Mutating a minibinder against a bacterial ABM domain-containing protein

The target was a bacterial ABM domain-containing protein, with the sequence: MPITRFIYITIDPADVDKAVDIWKKECGPLMIQQKGCISERLLRSRDAHEFISCSEWDSEADIEMYAHSDAHAEIVRHTRRLKGAKAEVKLYEAVT

The starting minibinder had the sequence: SKVEAFARKLKEQEAEYRELAAQVRALREAGDKEGLKALWKEIDKVALANFKEVMKLFDALSEEDKERNQALLEANWELVRELRQ

Backbone model:
Amino acid sequence: MPITRFIYITIDPADVDKAVDIWKKECGPLMIQQKGCISERLLRSRDAHEFISCSEWDSEADIEMYAHSDAHAEIVRHTRRLKGAKAEVKLYEAVT
Amino acid sequence: SKVEAFARKLKEQEAEYRELAAQVRALREAGDKEGLKALWKEIDKVALANFKEVMKLFDALSEEDKERNQALLEANWELVRELRQ
């Protein structure tokens, strides 16, 4: 069953451009290469210093495999280099 | 040159992915589920190492050369995506 994965990311305002650059060059490309990842998109809040990574996956099992992969560990390592960054993951299934 | 090193690495990785794809096909045709599981773990390691390597070479290119070679880089990423399908 297809799953939409949202990562809600808050970032120190000083690091916004750096975070976008890291995502474009490292994180997004790694994520889209993973088994079952259909699409990935980074959204920037118009009103706050937060982002949403929105990705579509073939199944929750594929997300679980990704979560334990070396690629995921690499992505997490990049995020930890952004001091004060906080992330929350939520999964959704499409009802339409 | 840096562009030549980048292009050479892309060709090396493409050949490697073709070999891995052939191995996936052979194990699927044989119904070897344990072999496939082990091979997918290997592919994950290879793909991450190759990604780091090609991005390092790409990031060292001039801005002009990055623009000219963006499509080749994206084709490399697509090979990995296709391998995992």

All structures and effects on binding described here were computed, and none was measured in an experiment.

The first candidate carried K52E in the binder's second helix. K52 had formed a salt bridge with target E74, while also lying near target R77. Predicted affinity was far lower than for the starting design, which remained the parent. The model could not place the mutant reliably, probably because an attraction to E74 had become a repulsion.

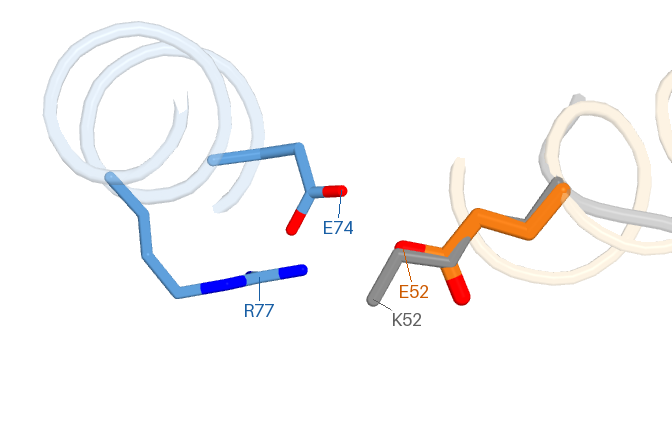
K52E beside target E74 and R77, with the variant laid onto the parent's pose; the old side chain is gray, the new one orange and target residues blue. In every panel, a dashed line is a polar contact in that particular model; the text counts only contacts that most of the models share.

L48K changed a leucine in the same helix that rested against target L30, D70 and E74. This candidate came out far behind in the prediction, and no dependable pose emerged. Although two of those neighbors were acidic, lysine was probably a poor substitute for the hydrophobic contact with L30.

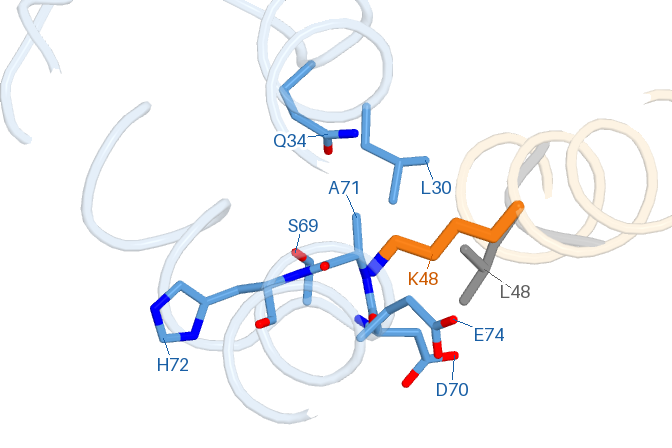
L48K laid onto the parent's pose, among target residues including L30, D70 and E74.

D59H replaced a second-helix aspartate that lay close to the like charge of target E26. Predicted affinity was essentially unchanged, and the parent was kept. The histidine touched target K25 and hydrogen-bonded to E26, but these contacts brought no evident benefit.

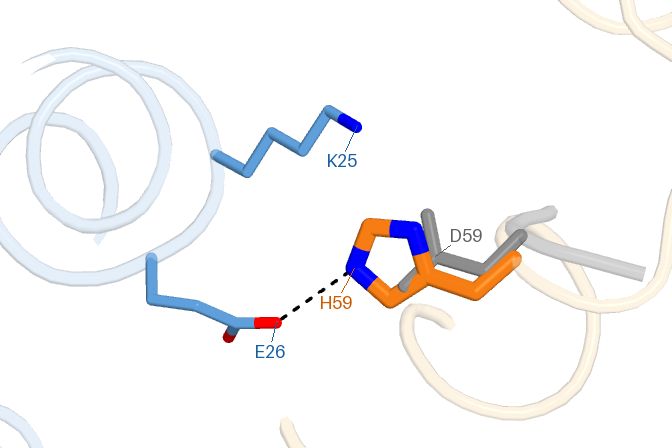
D59H with target K25 and E26.

In the third helix, R84D replaced an arginine that lay against target Q33, Q34 and K35 and hydrogen-bonded to the Q33 backbone. The candidate came out level in the prediction and was not adopted. D84 formed a salt bridge with K35, binder W40 reached K35 and binder R81 reached Q33, while binder F51 and D59 lost their contacts with target E26. Gains and losses may have cancelled.

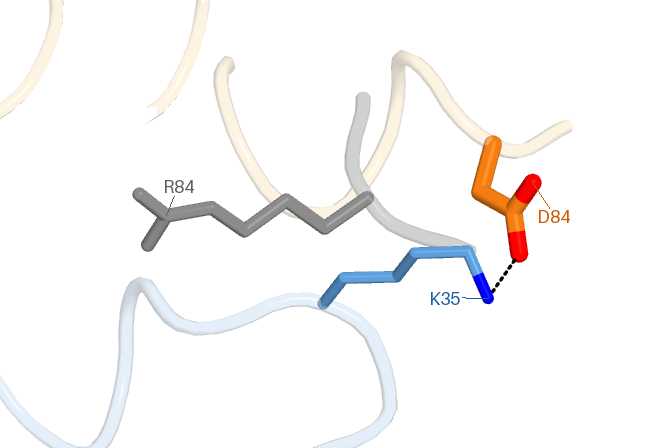
R84D beside target K35, with the parent laid onto the new pose.

F51I altered a second-helix phenylalanine that packed against target E26, P29 and L30. Predicted affinity was much lower, and the model found no convincing placement. Isoleucine is also hydrophobic, so the site probably depended on the size and flat face of the aromatic ring.

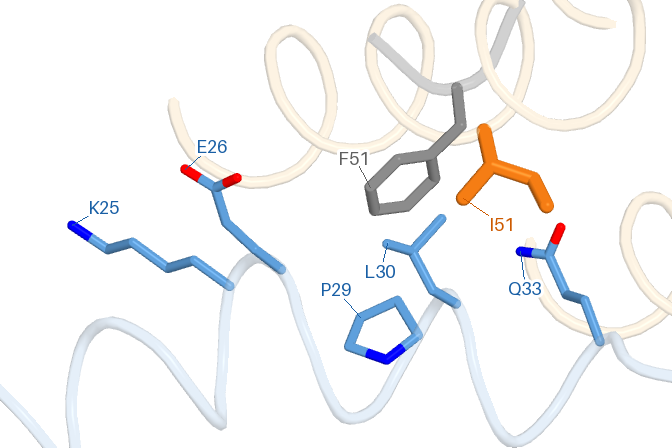
F51I with target K25, E26, P29, L30 and Q33.

D59A removed the binder's negative charge near target E26. Predicted affinity stayed about the same, as did the parent. Alanine made no lasting target contact, and binder R81 lost its contact with target I32 and its hydrogen bond to the I38 backbone. With aspartate, histidine and alanine performing alike, position 59 appeared to matter little.

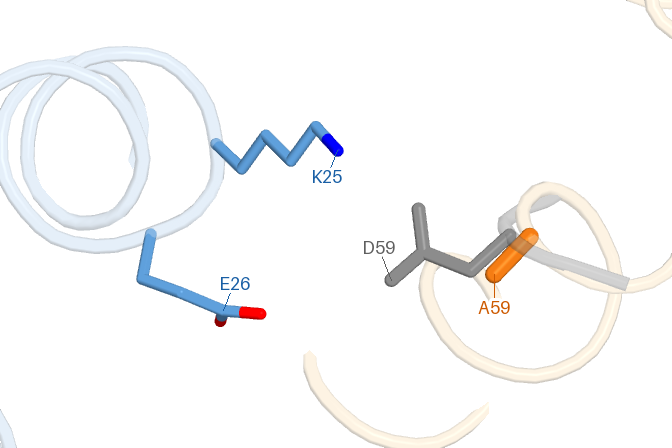
D59A with target K25 and E26.

The next candidate, L48E, put an acid in place of the leucine that touched target L30, D70 and E74. It fell far behind the parent in the prediction and had no reliable pose. Repulsion from D70 and E74 may have contributed, but lysine had also fared badly, so the shared cause was more likely the exchange of a hydrophobic side chain for a charged one.

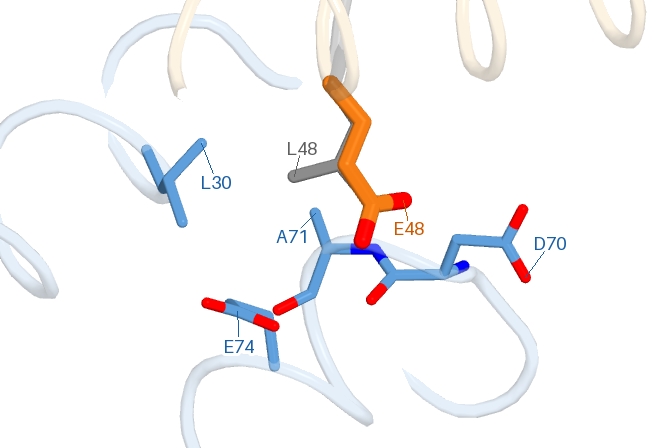
L48E laid onto the parent's pose, with target L30, D70, A71 and E74.

R81W replaced a third-helix arginine that lay against target I32 and hydrogen-bonded to the backbone of I32, C37 and I38. Predicted affinity was lower. The tryptophan only grazed I32 and C37. Arginine can donate hydrogen bonds in several directions from a flexible tip, which the rigid indole presumably could not match.

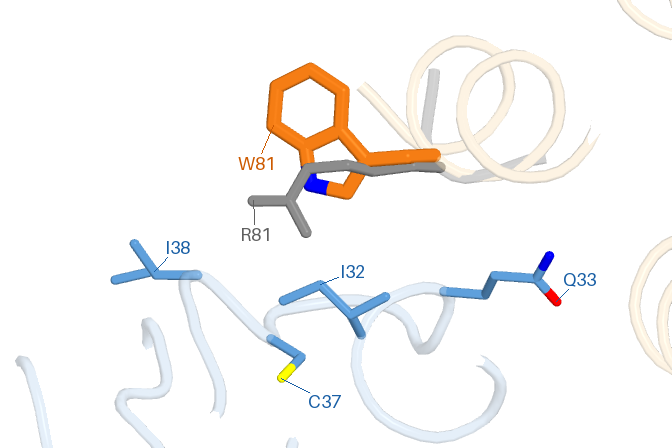
R81W with target I32, Q33, C37 and I38.

W77R changed the binder's third-helix tryptophan that covered target P29 and Q33. In the prediction this candidate came out far behind, without a trustworthy pose. Proline rings stack well on aromatic faces, and a flexible, charged arginine probably offered P29 no comparable surface.

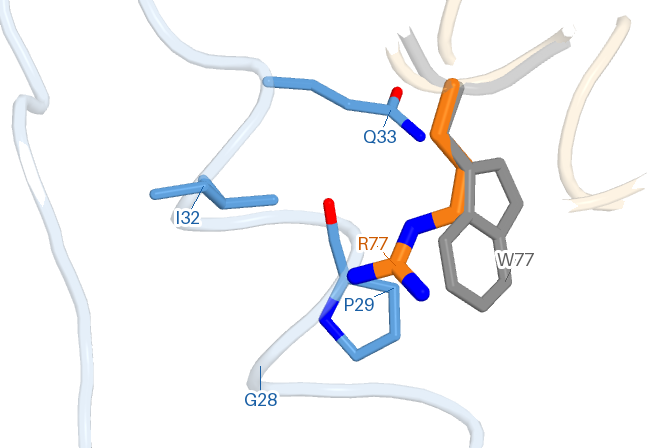
Binder W77R laid onto the parent's pose, with target G28, P29, I32 and Q33.

M55R changed a second-helix methionine that only brushed target K25. Predicted affinity was higher, and this candidate became the parent. R55 packed against K25 and E26 and hydrogen-bonded to the K25 backbone. Its long, polar side chain probably turned a marginal contact into a useful one, and its charge may have suited the nearby E26, although no salt bridge was seen.

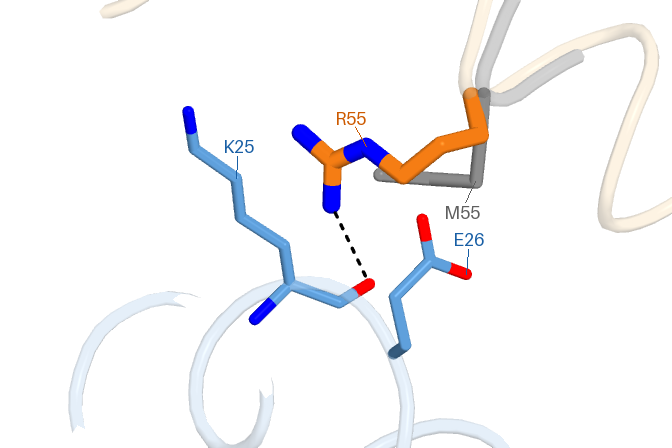
M55R with target K25 and E26.

On the new parent, D44W replaced a second-helix aspartate that lightly touched target S69 and D70. The mutation gave a far lower predicted affinity, and the model could not settle on a pose. The sparse contacts of the aspartate did not explain so large a loss, though the site may have lacked room for an indole.

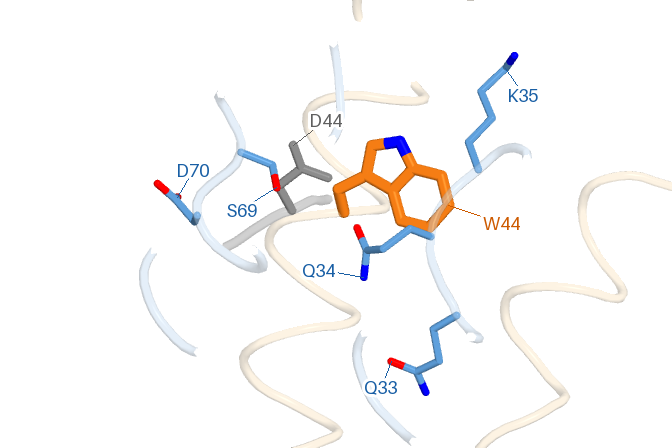
D44W with target Q33, Q34, K35, S69 and D70.

F51N substituted a small polar residue for the ring that lay on target E26, P29 and L30. The prediction put this candidate far behind. N51 still touched L30 and made a hydrogen bond to target Q33, but it no longer packed on E26 or P29, and binder R55 also lost E26. As with isoleucine, the likely problem was the missing broad aromatic surface.

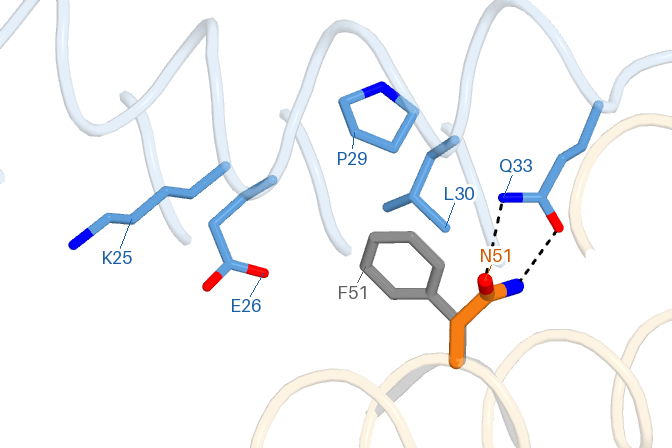
F51N with target K25, E26, P29, L30 and Q33.

V80A shortened a third-helix valine that pressed against target Q33. This candidate came out ahead in the prediction and became the parent, carrying M55R with it. A80 only just reached Q33, so added contact did not explain the gain. Alanine favors helices more than valine does, and it may also have eased crowding around Q33.

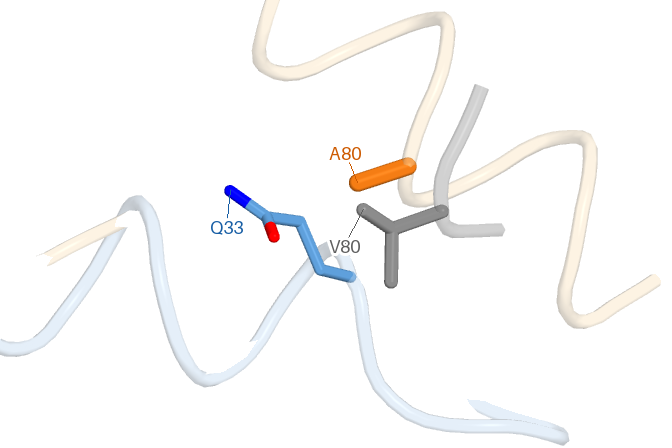
V80A with target Q33.

K52N removed the binder lysine's charge and with it the salt bridge to target E74. Predicted affinity was lower than the parent's. The shorter asparagine scarcely touched E74. The plain loss with a neutral residue and the earlier large loss with an acid suggested that pairing with E74 outweighed any repulsion from target R77.

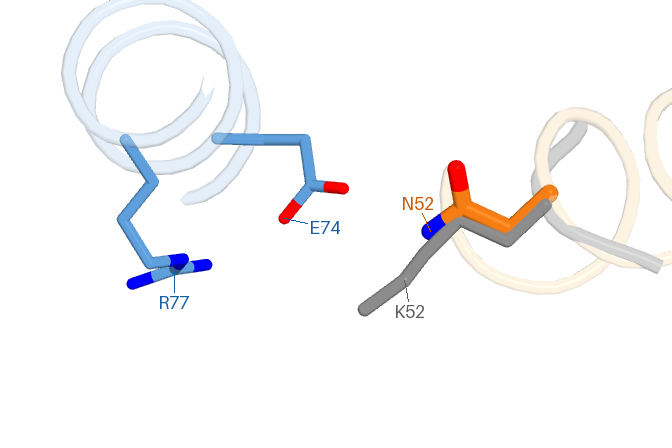
K52N with target E74 and R77.

R84W replaced an arginine that, in the current parent, packed only against target Q34. Predicted affinity was higher, and the mutation joined M55R and V80A in a new parent. W84 lay against target K35, binder W40 gained contacts with K35 and M65, and binder D44 packed against target S69. Binder R81 gave up its contact with Q33 and its hydrogen bonds to the I32 and C37 backbone. Aspartate at 84 had also reached K35 without a net gain, so the benefit may have come from an aromatic face on the lysine's hydrocarbon chain, or from the accompanying rearrangement.

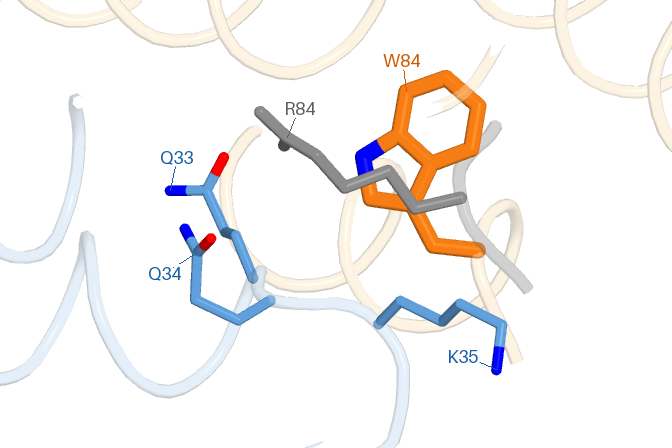
R84W with target Q33, Q34 and K35.

D44Y changed an aspartate that now packed against target S69 and D70 and, despite the like charge of D70, hydrogen-bonded to the backbone of D70 and A71. The candidate came out far behind in the prediction, and the parent was kept. Y44 lay against target K35, M65 and S69, without those hydrogen bonds. Binder L48 gained contact with target A71 and binder R55 with E26, but binder D59 came near the like charge of E26, binder W40 lost M65 and binder A80 lost Q33. Together with D44W, this suggested that the site suited a small polar residue better than a bulky ring.

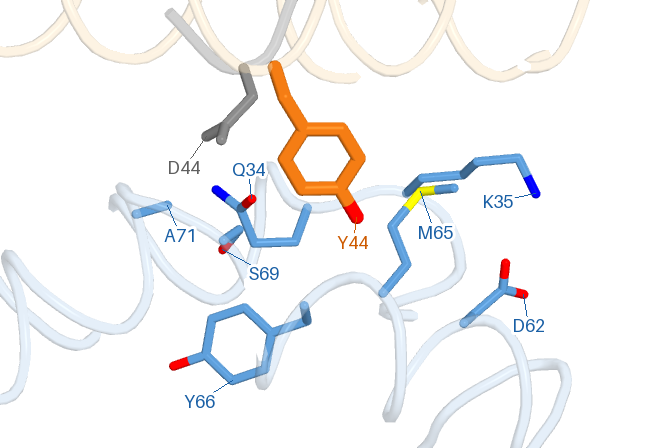
D44Y among target residues including K35, M65, S69 and A71.

The best design therefore carried M55R, V80A and R84W. Its predicted affinity was far higher than that of the starting design, and its interface was modelled with confidence.

Its sequence was: SKVEAFARKLKEQEAEYRELAAQVRALREAGDKEGLKALWKEIDKVALANFKEVRKLFDALSEEDKERNQALLEANWELARELWQ

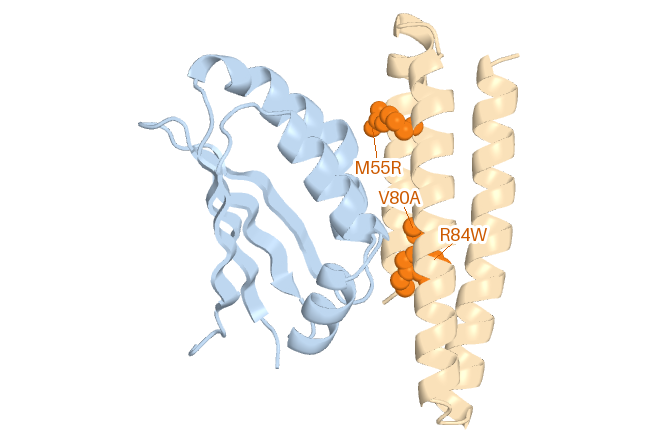
The final complex, with the target pale blue, the binder pale orange and the side chains that differ from the start as orange spheres.

Against this target, the predictions favored a hydrophobic center made of binder L48, F51 and W77, covering target L30 and P29. Position 48 called for an uncharged, hydrophobic side chain, and positions 51 and 77 did best with their aromatic rings. Around that center, they favored lysine at 52 to pair with target E74, aspartate at 44 by the backbone of target D70 and A71, and arginines at 55 and 81 to hydrogen-bond to the backbone of target K25 and I38. A small alanine at 80 suited target Q33, and tryptophan at 84 suited target K35, which the untested binder W40 also touched. Position 59 tolerated both replacements tried. The changes to avoid, by these predictions, were charges at 48 or 77, smaller nonaromatic residues at 51, loss of the positive charge at 52, and bulky rings at 44 or 81.